Researcher: The target is Immunity protein 22 from Bacillales, or possibly one domain of it: MINELKQWAIKYDIEKISLASFWLSFNNYIEEDSSEFREVFGDDFDHAFLTVNMESVALFLDKWNETKDNELLSYGFDYVVSYIPIVYKTKKIGLYKLLFTLEGEVFDDFFILE

The starting design is a 72-residue minibinder: QFDFEITIELLDDELDEDDFTFSTTETPDGDSLIYVYYDGELVAVLLIDEDGFAVVMIDGDYRDRLEFVITR

The two are predicted to dock like this:
């Protein structure tokens, strides 16, 4: 099962998509929330101190639920999440999550600052 | 080569993080198999390899009440 997930991630180029999506979200954050950006990163932000890598990929299976008609059980299908910790000056300051269908389509994302 | 950090984020304030326990074993392939219990009830199973690829199953009654975050 893990080997199949790895092959799936290679097939859909998940790492490249996830990093590209992170940078799009990060740039939008700079443009839309510039005052918050200055509070988190300071006036002397330096890209050289920012480290982002896809550290993990998790497949979430919905097979544990025998009754599939319960609409309270989140999405109701299997999905994949990629995780990109946001590290600035050696300190983890947040997390970017990107959610995929099993067909490789992005359907949600979360940009989280701690 | 580096241990993964697994964080449980509680989305339901009725859950107490002190009531979670973990049982970890290694598969023949060297992957980590982690059983997660809440108050003695099995609520999740995680299989994680050395490269940070994971398969996660969460009990349906808990799926909206907790979240796993897996990072290095």
């Amino acid at each position: 099962m893990i080997n199949e997930l790895k092959q799936w991630a290679i097939k859909y180029d998940i790492e490249k998509i996830s990093l590209a999506s992170f940078w799009l979200s990060f740039n939008n954050y700079i443009e839309e929330d510039s005052s918050e950006f200055r509070e988190v990163f300071g006036d002397d932000f330096d890209h050289a101190f920012l480290t982002v890598n896809m550290e993990s990929v998790a497949l979430f299976l919905d097979k544990w639920n025998e009754t599939k008609d319960n609409e309270l059980l989140s999405y109701g299908f299997d999905y994949v999440v990629s995780y990109i910790p946001i590290v600035y000056k050696t300190k983890k300051i947040g997390l970017y999550k990107l959610l995929f269908t099993l067909e490789g389509e992005v359907f949600d994302d979360f940009f989280i600052l701690e | 080569q580096f241990d993964f950090e697994i964080t449980i984020e509680l989305l339901d304030d009725e859950l107490d993080e002190d009531d979670f326990t973990f049982s970890t074993t290694e598969t023949p392939d060297g992957d980590s198999l982690i059983y997660v219990y809440y108050d003695g009830e099995l609520v999740a199973v995680l299989l994680i390899d050395e490269d940070g690829f994971a398969v996660v199953m969460i009990d349906g009654d808990y799926r909206d009440r907790l979240e796993f975050v897996i990072t290095r």

How does it sit?

Modeller: Every structure I describe, and every gain, loss or tie, is a computed estimate rather than a measurement. The binder's fifth strand pairs with a target strand, with Gly52, Ala54 and Val56 making backbone hydrogen bonds to target Val57, Leu59 and Leu61. Binder Phe53 lies against target Leu5, Lys6, Ala9 and Val57, while binder Asp49 and Asp51 form salt bridges with that same lysine. Several hydrophobic binder residues meet target Trp64, and the sixth strand reaches target Ser56 and Tyr83.

Researcher: Take that as the parent, replacing it whenever a design does better. What is your verdict on the binder mutations Leu47→Trp/Ala54→Leu: help, hindrance or neither?

Modeller: A predicted hindrance, so the parent stays. Trp47 keeps leucine's contact with target Ile2 and adds Met1. Leu54 retains alanine's backbone bonds and its packing on target Ala58. The extra bulk may fit poorly, but the contacts don't explain the loss.

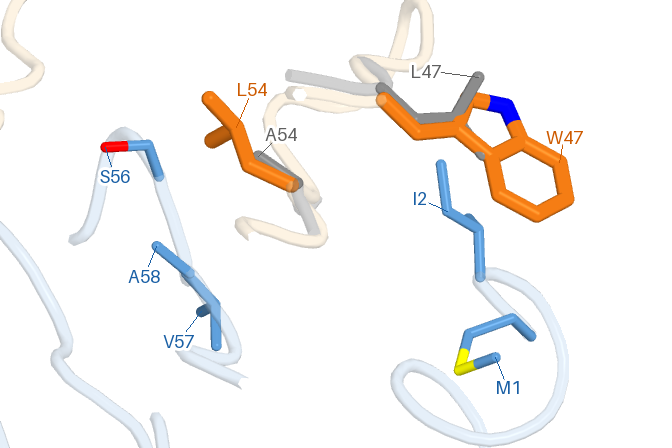
Leu47→Trp/Ala54→Leu near target Met1, Ile2 and Ala58, with old side chains in gray, new ones in orange and target residues in blue. These views use one predicted model apiece and draw its polar contacts as dashes; the text counts only contacts that most of the models share.

Researcher: I only have budget for designs that improve binding. Does Asp59→Thr/Gly60→Lys qualify?

Modeller: It qualifies: predicted binding rises, and this becomes the parent. Loop position 59 only grazes target Trp64 either way. Gly60 hardly reached the target, whereas Lys60 lies against Trp64 and forms a salt bridge with target Glu66. Binder Ile58 and Arg63 also engage Trp64 as Leu42 and Val45 leave it. Lysine's long stem and charged tip seem suited to this spot, though the mutations share the credit.

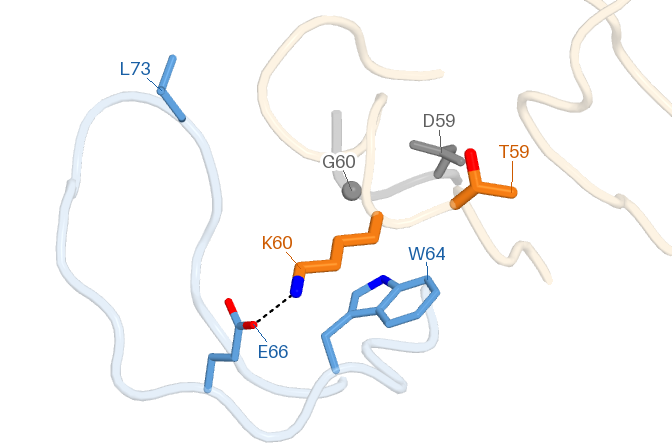
Asp59→Thr/Gly60→Lys with target Trp64, Glu66 and Leu73.

Researcher: Is Arg63→Ala/Ile70→Val expected to enhance or reduce affinity?

Modeller: It is expected to reduce it. Arg63, in a loop, has a salt bridge with target Asp62 and rests on Trp64, and alanine gives up both. Val70, in the sixth strand, keeps its backbone bond to target Ser56. The missing arginine is the likelier cause.

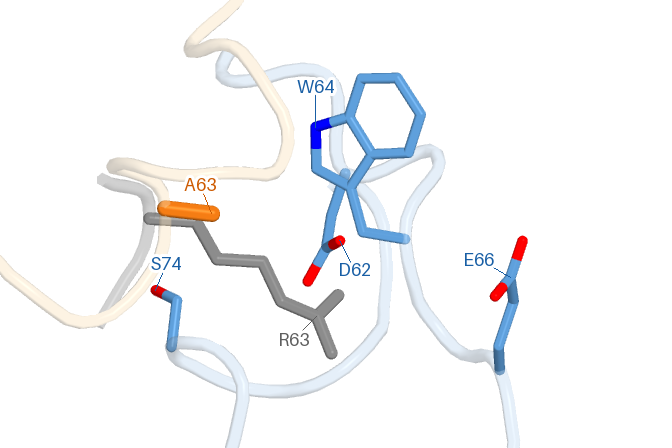
Arg63→Ala with target Asp62, Trp64, Glu66 and Ser74.

Researcher: Does Phe53→Met/Ala54→Ile weaken or strengthen the binder's grip?

Modeller: It weakens the modelled grip. Met53 still meets target Leu5, Lys6 and Val57, and Ile54 keeps alanine's contacts. Elsewhere, binder Thr71 gains target Tyr83 and binder Asp64 loses target Leu73. A flexible chain may fill the ring's space less well, or isoleucine may crowd the paired strands; the contacts don't settle it.

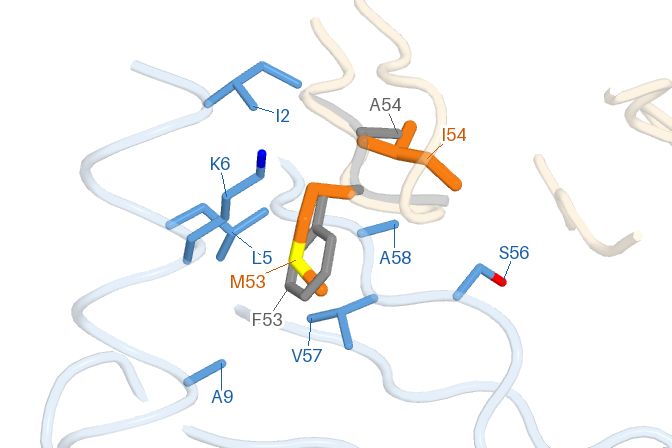
Phe53→Met/Ala54→Ile with target Leu5, Lys6, Val57 and Ala58.

Researcher: Would Met57→Leu/Glu67→Ser help, hinder or do neither?

Modeller: It is predicted to help, and both mutations carry forward. Met57, in the fifth strand, rested on target Lys63; leucine keeps that and adds Leu61. Glu67 had no lasting contact in this parent, and serine just brushes target Phe60 and Leu73. Binder Ile58, Val69 and Ile70 gain packing on target Phe60, Leu95 and Ser56, respectively. The surfaces seem to settle closer, through either mutation or both.

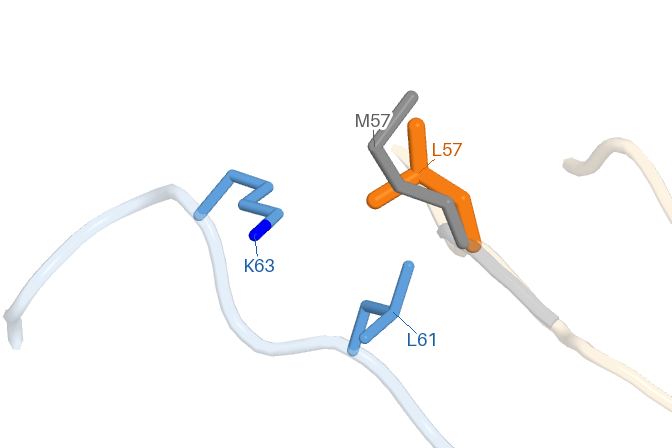
Met57→Leu with target Leu61 and Lys63.

Researcher: Does Glu9→Arg earn a place in the budget?

Modeller: No, computed binding falls sharply. Glu9, in the first strand, forms a salt bridge with target Lys97, and arginine puts a positive charge beside that lysine instead. Binder Ile58 also loses its backbone bond to target Trp64. Swapping attraction for repulsion probably explains the drop.

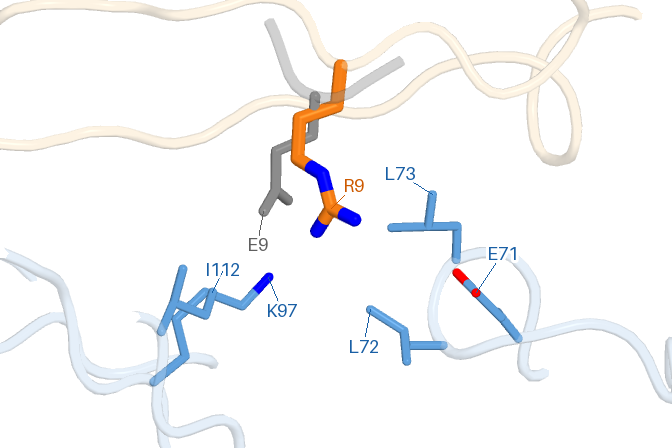
Glu9→Arg with target Glu71, Leu73 and Lys97.

Researcher: Should I expect higher or lower affinity from Ile48→Glu/Phe53→Leu?

Modeller: Much lower predicted affinity, with no reliable bound arrangement. In the parent, fourth-strand Ile48 scarcely meets target Ile2, while Phe53 lies against the target's first helix and Val57. Shrinking the ring could leave a gap, and a charge at 48 could unsettle the binder's own fold. I can't separate the two.

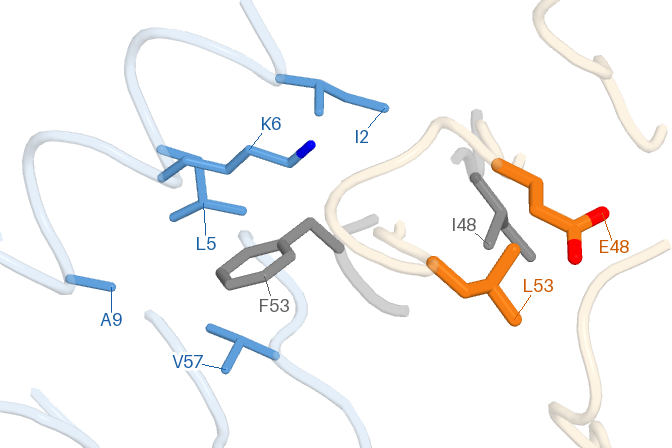
Ile48→Glu/Phe53→Leu laid onto the parent's pose, with target Ile2, Leu5, Lys6 and Val57.

Researcher: What does Val56→Met/Arg63→Thr do to the grip?

Modeller: It loosens it in the prediction. Met56 keeps valine's backbone bonds and its contact with target Phe60, and adds Ala58. Thr63 still touches target Trp64 but loses arginine's salt bridge to Asp62 and its hydrogen bonds to Ser74 and the Glu66 backbone. Threonine is uncharged and probably too short to replace that network.

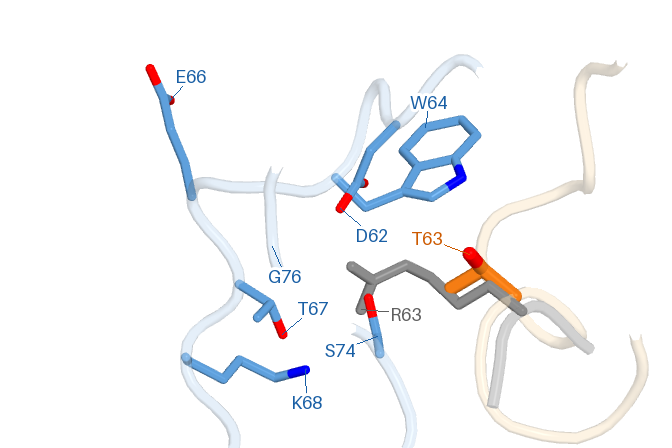
Arg63→Thr with target Asp62, Trp64, Glu66 and Ser74.

Researcher: And your verdict on Asp49→Leu/Arg63→Tyr?

Modeller: A hindrance, as modelled. Leu49, in the fourth strand, keeps contact with target Ile2 but cannot form aspartate's salt bridge to Lys6. Tyr63 rests on target Ser74 in place of arginine's whole network. Each mutation removes a charge pairing, so either could be responsible.

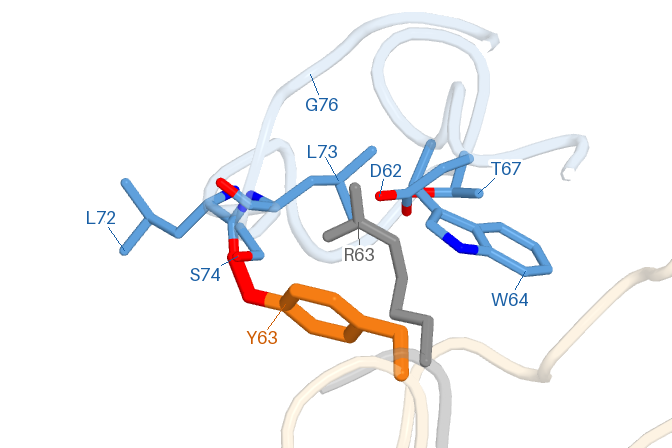
Arg63→Tyr with target Asp62, Trp64 and Ser74.

Researcher: Is Thr59→Phe/Ser67→Leu worth paying for?

Modeller: No, predicted binding drops a long way. Phe59 loses even threonine's light touch on target Trp64, and Leu67 only grazes target Tyr79 instead of Phe60 and Leu73. Binder Lys60 loses its salt bridge to target Glu66, and binder Leu57 leaves target Leu61. The larger side chains seem to disturb their neighbours without finding a pocket themselves.

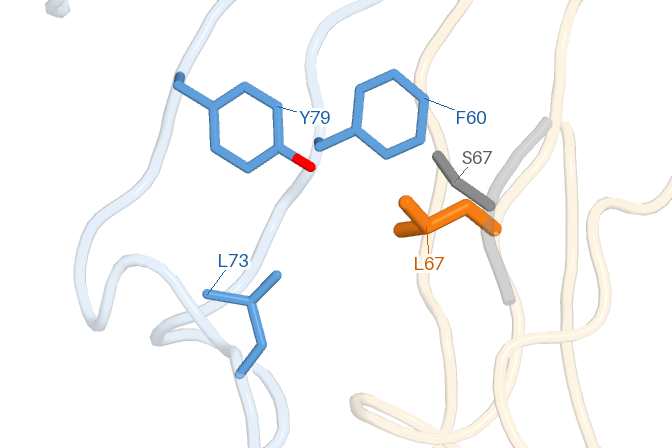
Ser67→Leu with target Phe60, Leu73 and Tyr79.

Researcher: Is Val55→Pro/Arg72→Pro expected to enhance affinity or reduce it?

Modeller: It is expected to reduce it greatly, and no dependable complex emerges. In the parent, Val55 sits against target Met1, Leu59 and Leu61, while terminal Arg72 only skims target Glu55. Proline lacks a backbone NH and fits poorly within a sheet, so I suspect position 55, in the middle of the pairing strand.

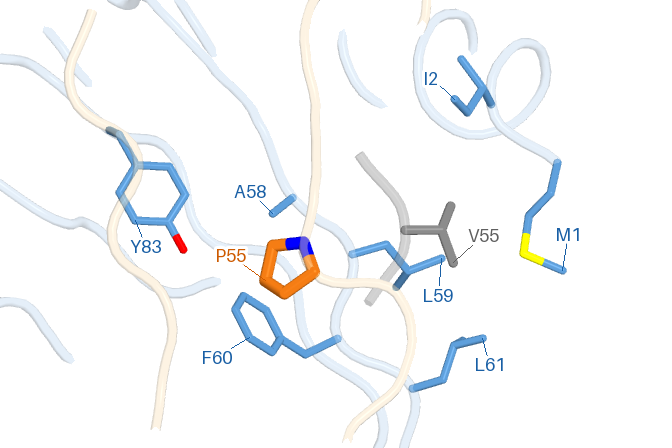
Val55→Pro laid onto the parent's pose, with target Met1, Leu59 and Leu61.

Researcher: Does Asp31→Glu tighten or loosen the grip?

Modeller: Neither; the predicted grip is essentially unchanged, so the parent stays. This third-strand position makes only glancing contact with target Ile2 before and after. The same charge on a slightly longer chain apparently matters little at the rim.

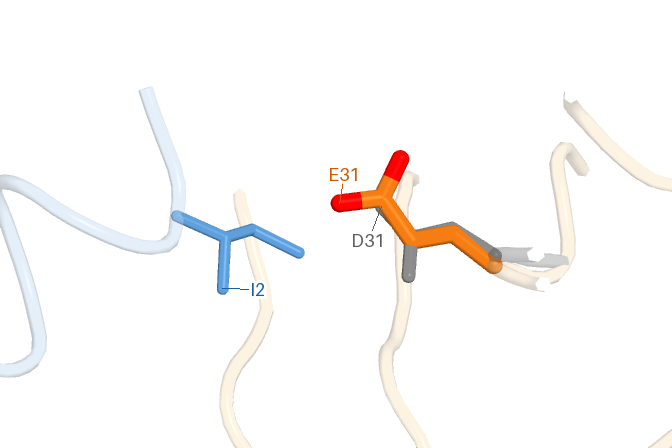
Asp31→Glu with target Ile2.

Researcher: Is Ala54→Leu on its own a help, a hindrance or neither?

Modeller: A predicted hindrance. The backbone bonds to target Val57 and Leu59 remain, as does packing on Ala58, but binder Leu11 loses target Leu73. Leucine adds no new partner, and I infer that a small side chain lets the sheets sit together better. It may also have contributed to the loss when paired with Trp47.

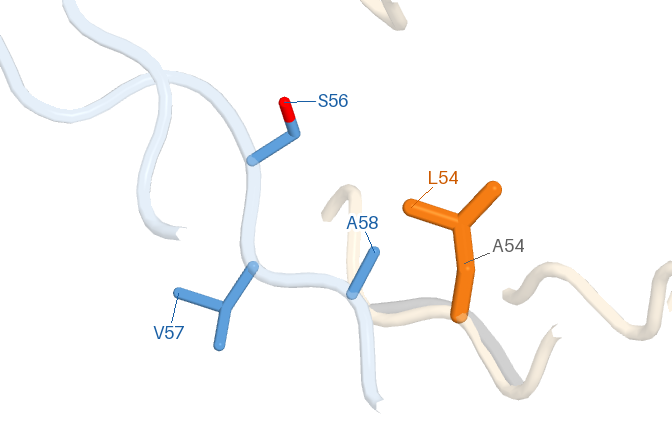
Ala54→Leu with target Ser56, Val57 and Ala58.

Researcher: Does Phe53→Lys qualify for the budget?

Modeller: It doesn't: computed binding falls steeply, and the binder has no convincing placement. Phenylalanine covers target Leu5 and Val57 and lies along Lys6. Lysine would put a charge into that largely hydrophobic patch, beside another positive charge, which plausibly accounts for the result.

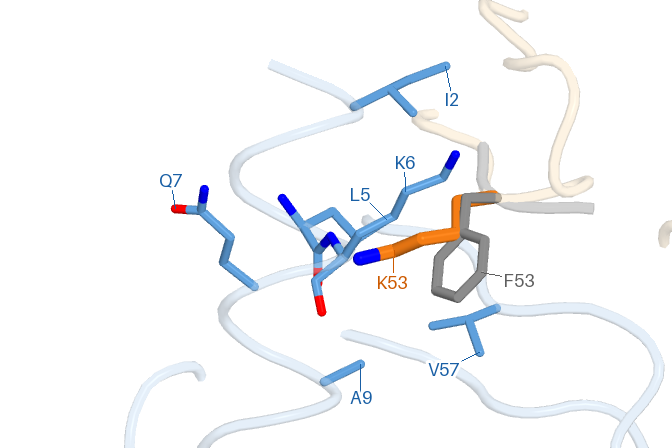
Phe53→Lys laid onto the parent's pose, with target Leu5, Lys6 and Val57.

Researcher: Which way should affinity move with Ala54→Pro/Val55→Ala?

Modeller: Far down in the prediction, with no trustworthy bound structure. Ala54 bonds to the backbone of target Val57 and Leu59, and proline cannot donate a hydrogen bond. Alanine at 55 would also give up much of valine's reach toward target Met1, Leu59 and Leu61. Both could undermine the strand pairing.

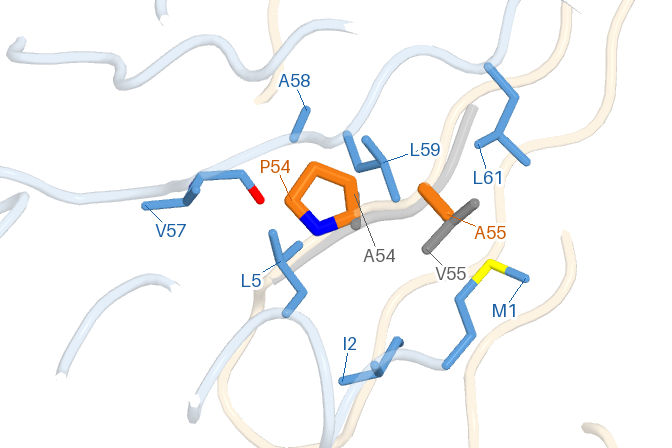
Ala54→Pro/Val55→Ala laid onto the parent's pose, with target Met1, Val57, Leu59 and Leu61.

Researcher: Does Leu11→Tyr/Ala54→Tyr weaken or strengthen the hold?

Modeller: It greatly weakens the modelled hold, leaving the binder's position uncertain. In the parent, loop residue Leu11 rests on target Leu73, and Ala54 on target Ala58. A ring at 54 may be too large, consistent with the leucine result, though Tyr11 could contribute.

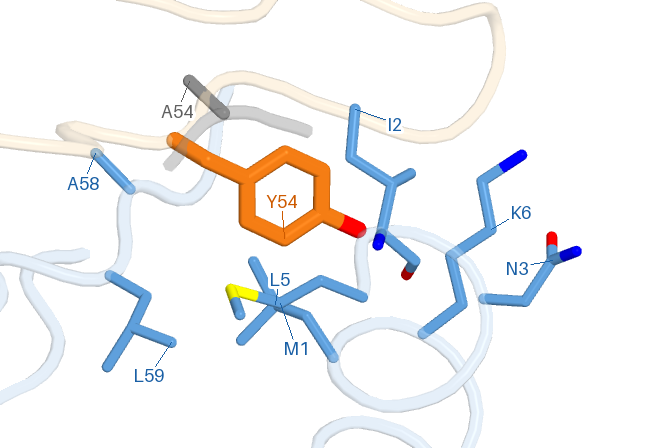
Ala54→Tyr laid onto the parent's pose, with target Leu5, Ala58 and Leu59.

Researcher: What is your verdict on Gly52→Leu?

Modeller: A predicted help, and it becomes the parent. At the start of the fifth strand, glycine offered only a backbone bond to target Val57. Leucine keeps it and packs against target Ser56. Binder Arg72 gains a backbone bond to target Glu55, although binder Val55 and Thr71 lose target Leu59 and Pro85, respectively. A moderate side chain seems to fill space that glycine left empty.

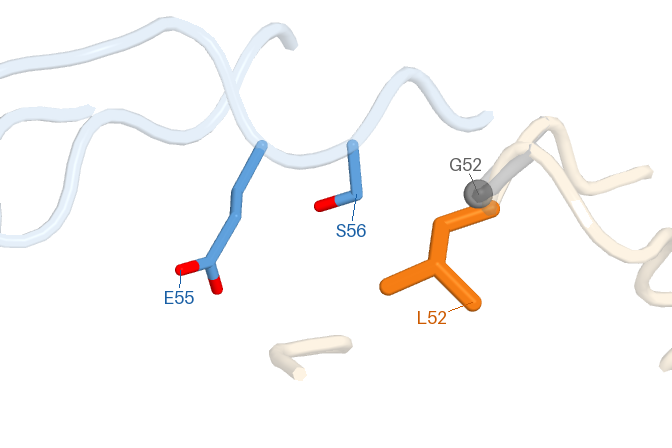
Gly52→Leu with target Glu55 and Ser56.

Researcher: Would Phe53→Val justify the expense?

Modeller: No, predicted binding goes down heavily. Valine still meets target Leu5 and Lys6 and picks up Ile2, but no longer reaches Val57. Farther along, binder Ile58 and Lys60 lose contacts with target Trp64. Hydrophobicity alone seems insufficient here; the ring's size and shape probably matter too.

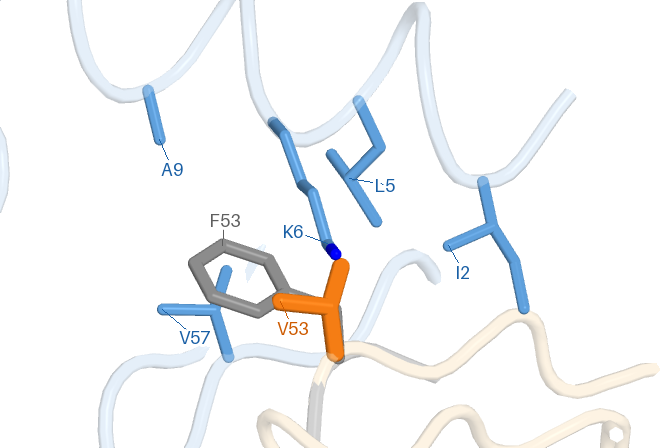
Phe53→Val with target Ile2, Leu5, Lys6 and Val57.

Researcher: Is Leu52→Phe expected to raise or lower affinity?

Modeller: It is expected to lower it sharply, with no credible docked arrangement to inspect. Leucine fits against target Ser56 while bonding to the Val57 backbone. Since leucine improves on glycine, the site may have room for a moderate side chain but not a rigid ring.

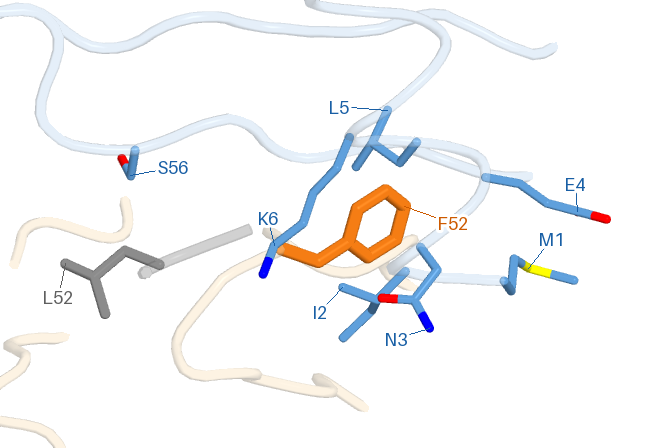
Leu52→Phe laid onto the parent's pose, with target Ile2, Leu5 and Ser56.

Researcher: Which design comes out best overall?

Modeller: The one carrying Gly52→Leu/Met57→Leu/Asp59→Thr/Gly60→Lys/Glu67→Ser. It is predicted to bind far better than the start, with a confidently modelled interface.

Its sequence is: QFDFEITIELLDDELDEDDFTFSTTETPDGDSLIYVYYDGELVAVLLIDEDLFAVVLITKDYRDRLSFVITR

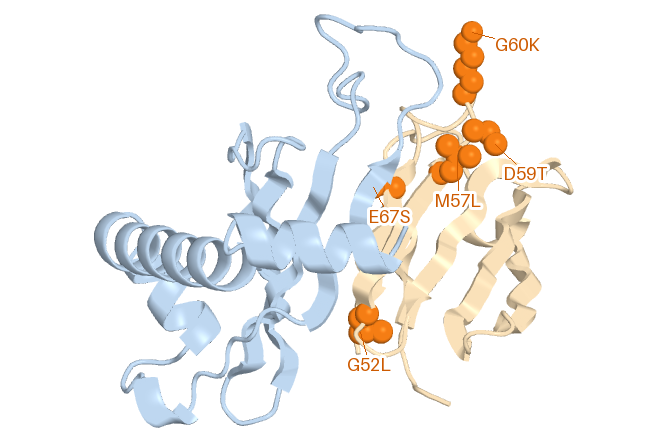
The whole final complex, with the target pale blue, the binder pale orange and side chains that differ from the start as orange spheres.

Researcher: What does this target want from a binder?

Modeller: The predictions favor an unbroken strand, binder positions 52 to 58, paired along target Val57 to Leu61. They prefer leucine at 52, phenylalanine at 53 against the target's helix, and small alanine at 54. Hydrophobic Val55, Val56, Leu57 and Ile58 cover target Met1, Phe60 and Leu61, and the sixth strand adds backbone bonds to target Ser56 and Tyr83.

Around that core, they favor complementary charges: binder Glu9 for target Lys97, binder Asp49 and Asp51 for target Lys6, and binder Lys60 and Arg63 for the target loop bearing Asp62, Trp64 and Glu66. Glu9 has the clearest support, since the others were changed only in pairs or not at all.

They argue against a positive charge at 9, a ring at 52, a small or charged residue at 53 and bulk at 54. With less certainty, because those mutations came in pairs, they also disfavor proline in the pairing strand, large hydrophobic residues at 59 and 67, and giving up Arg63.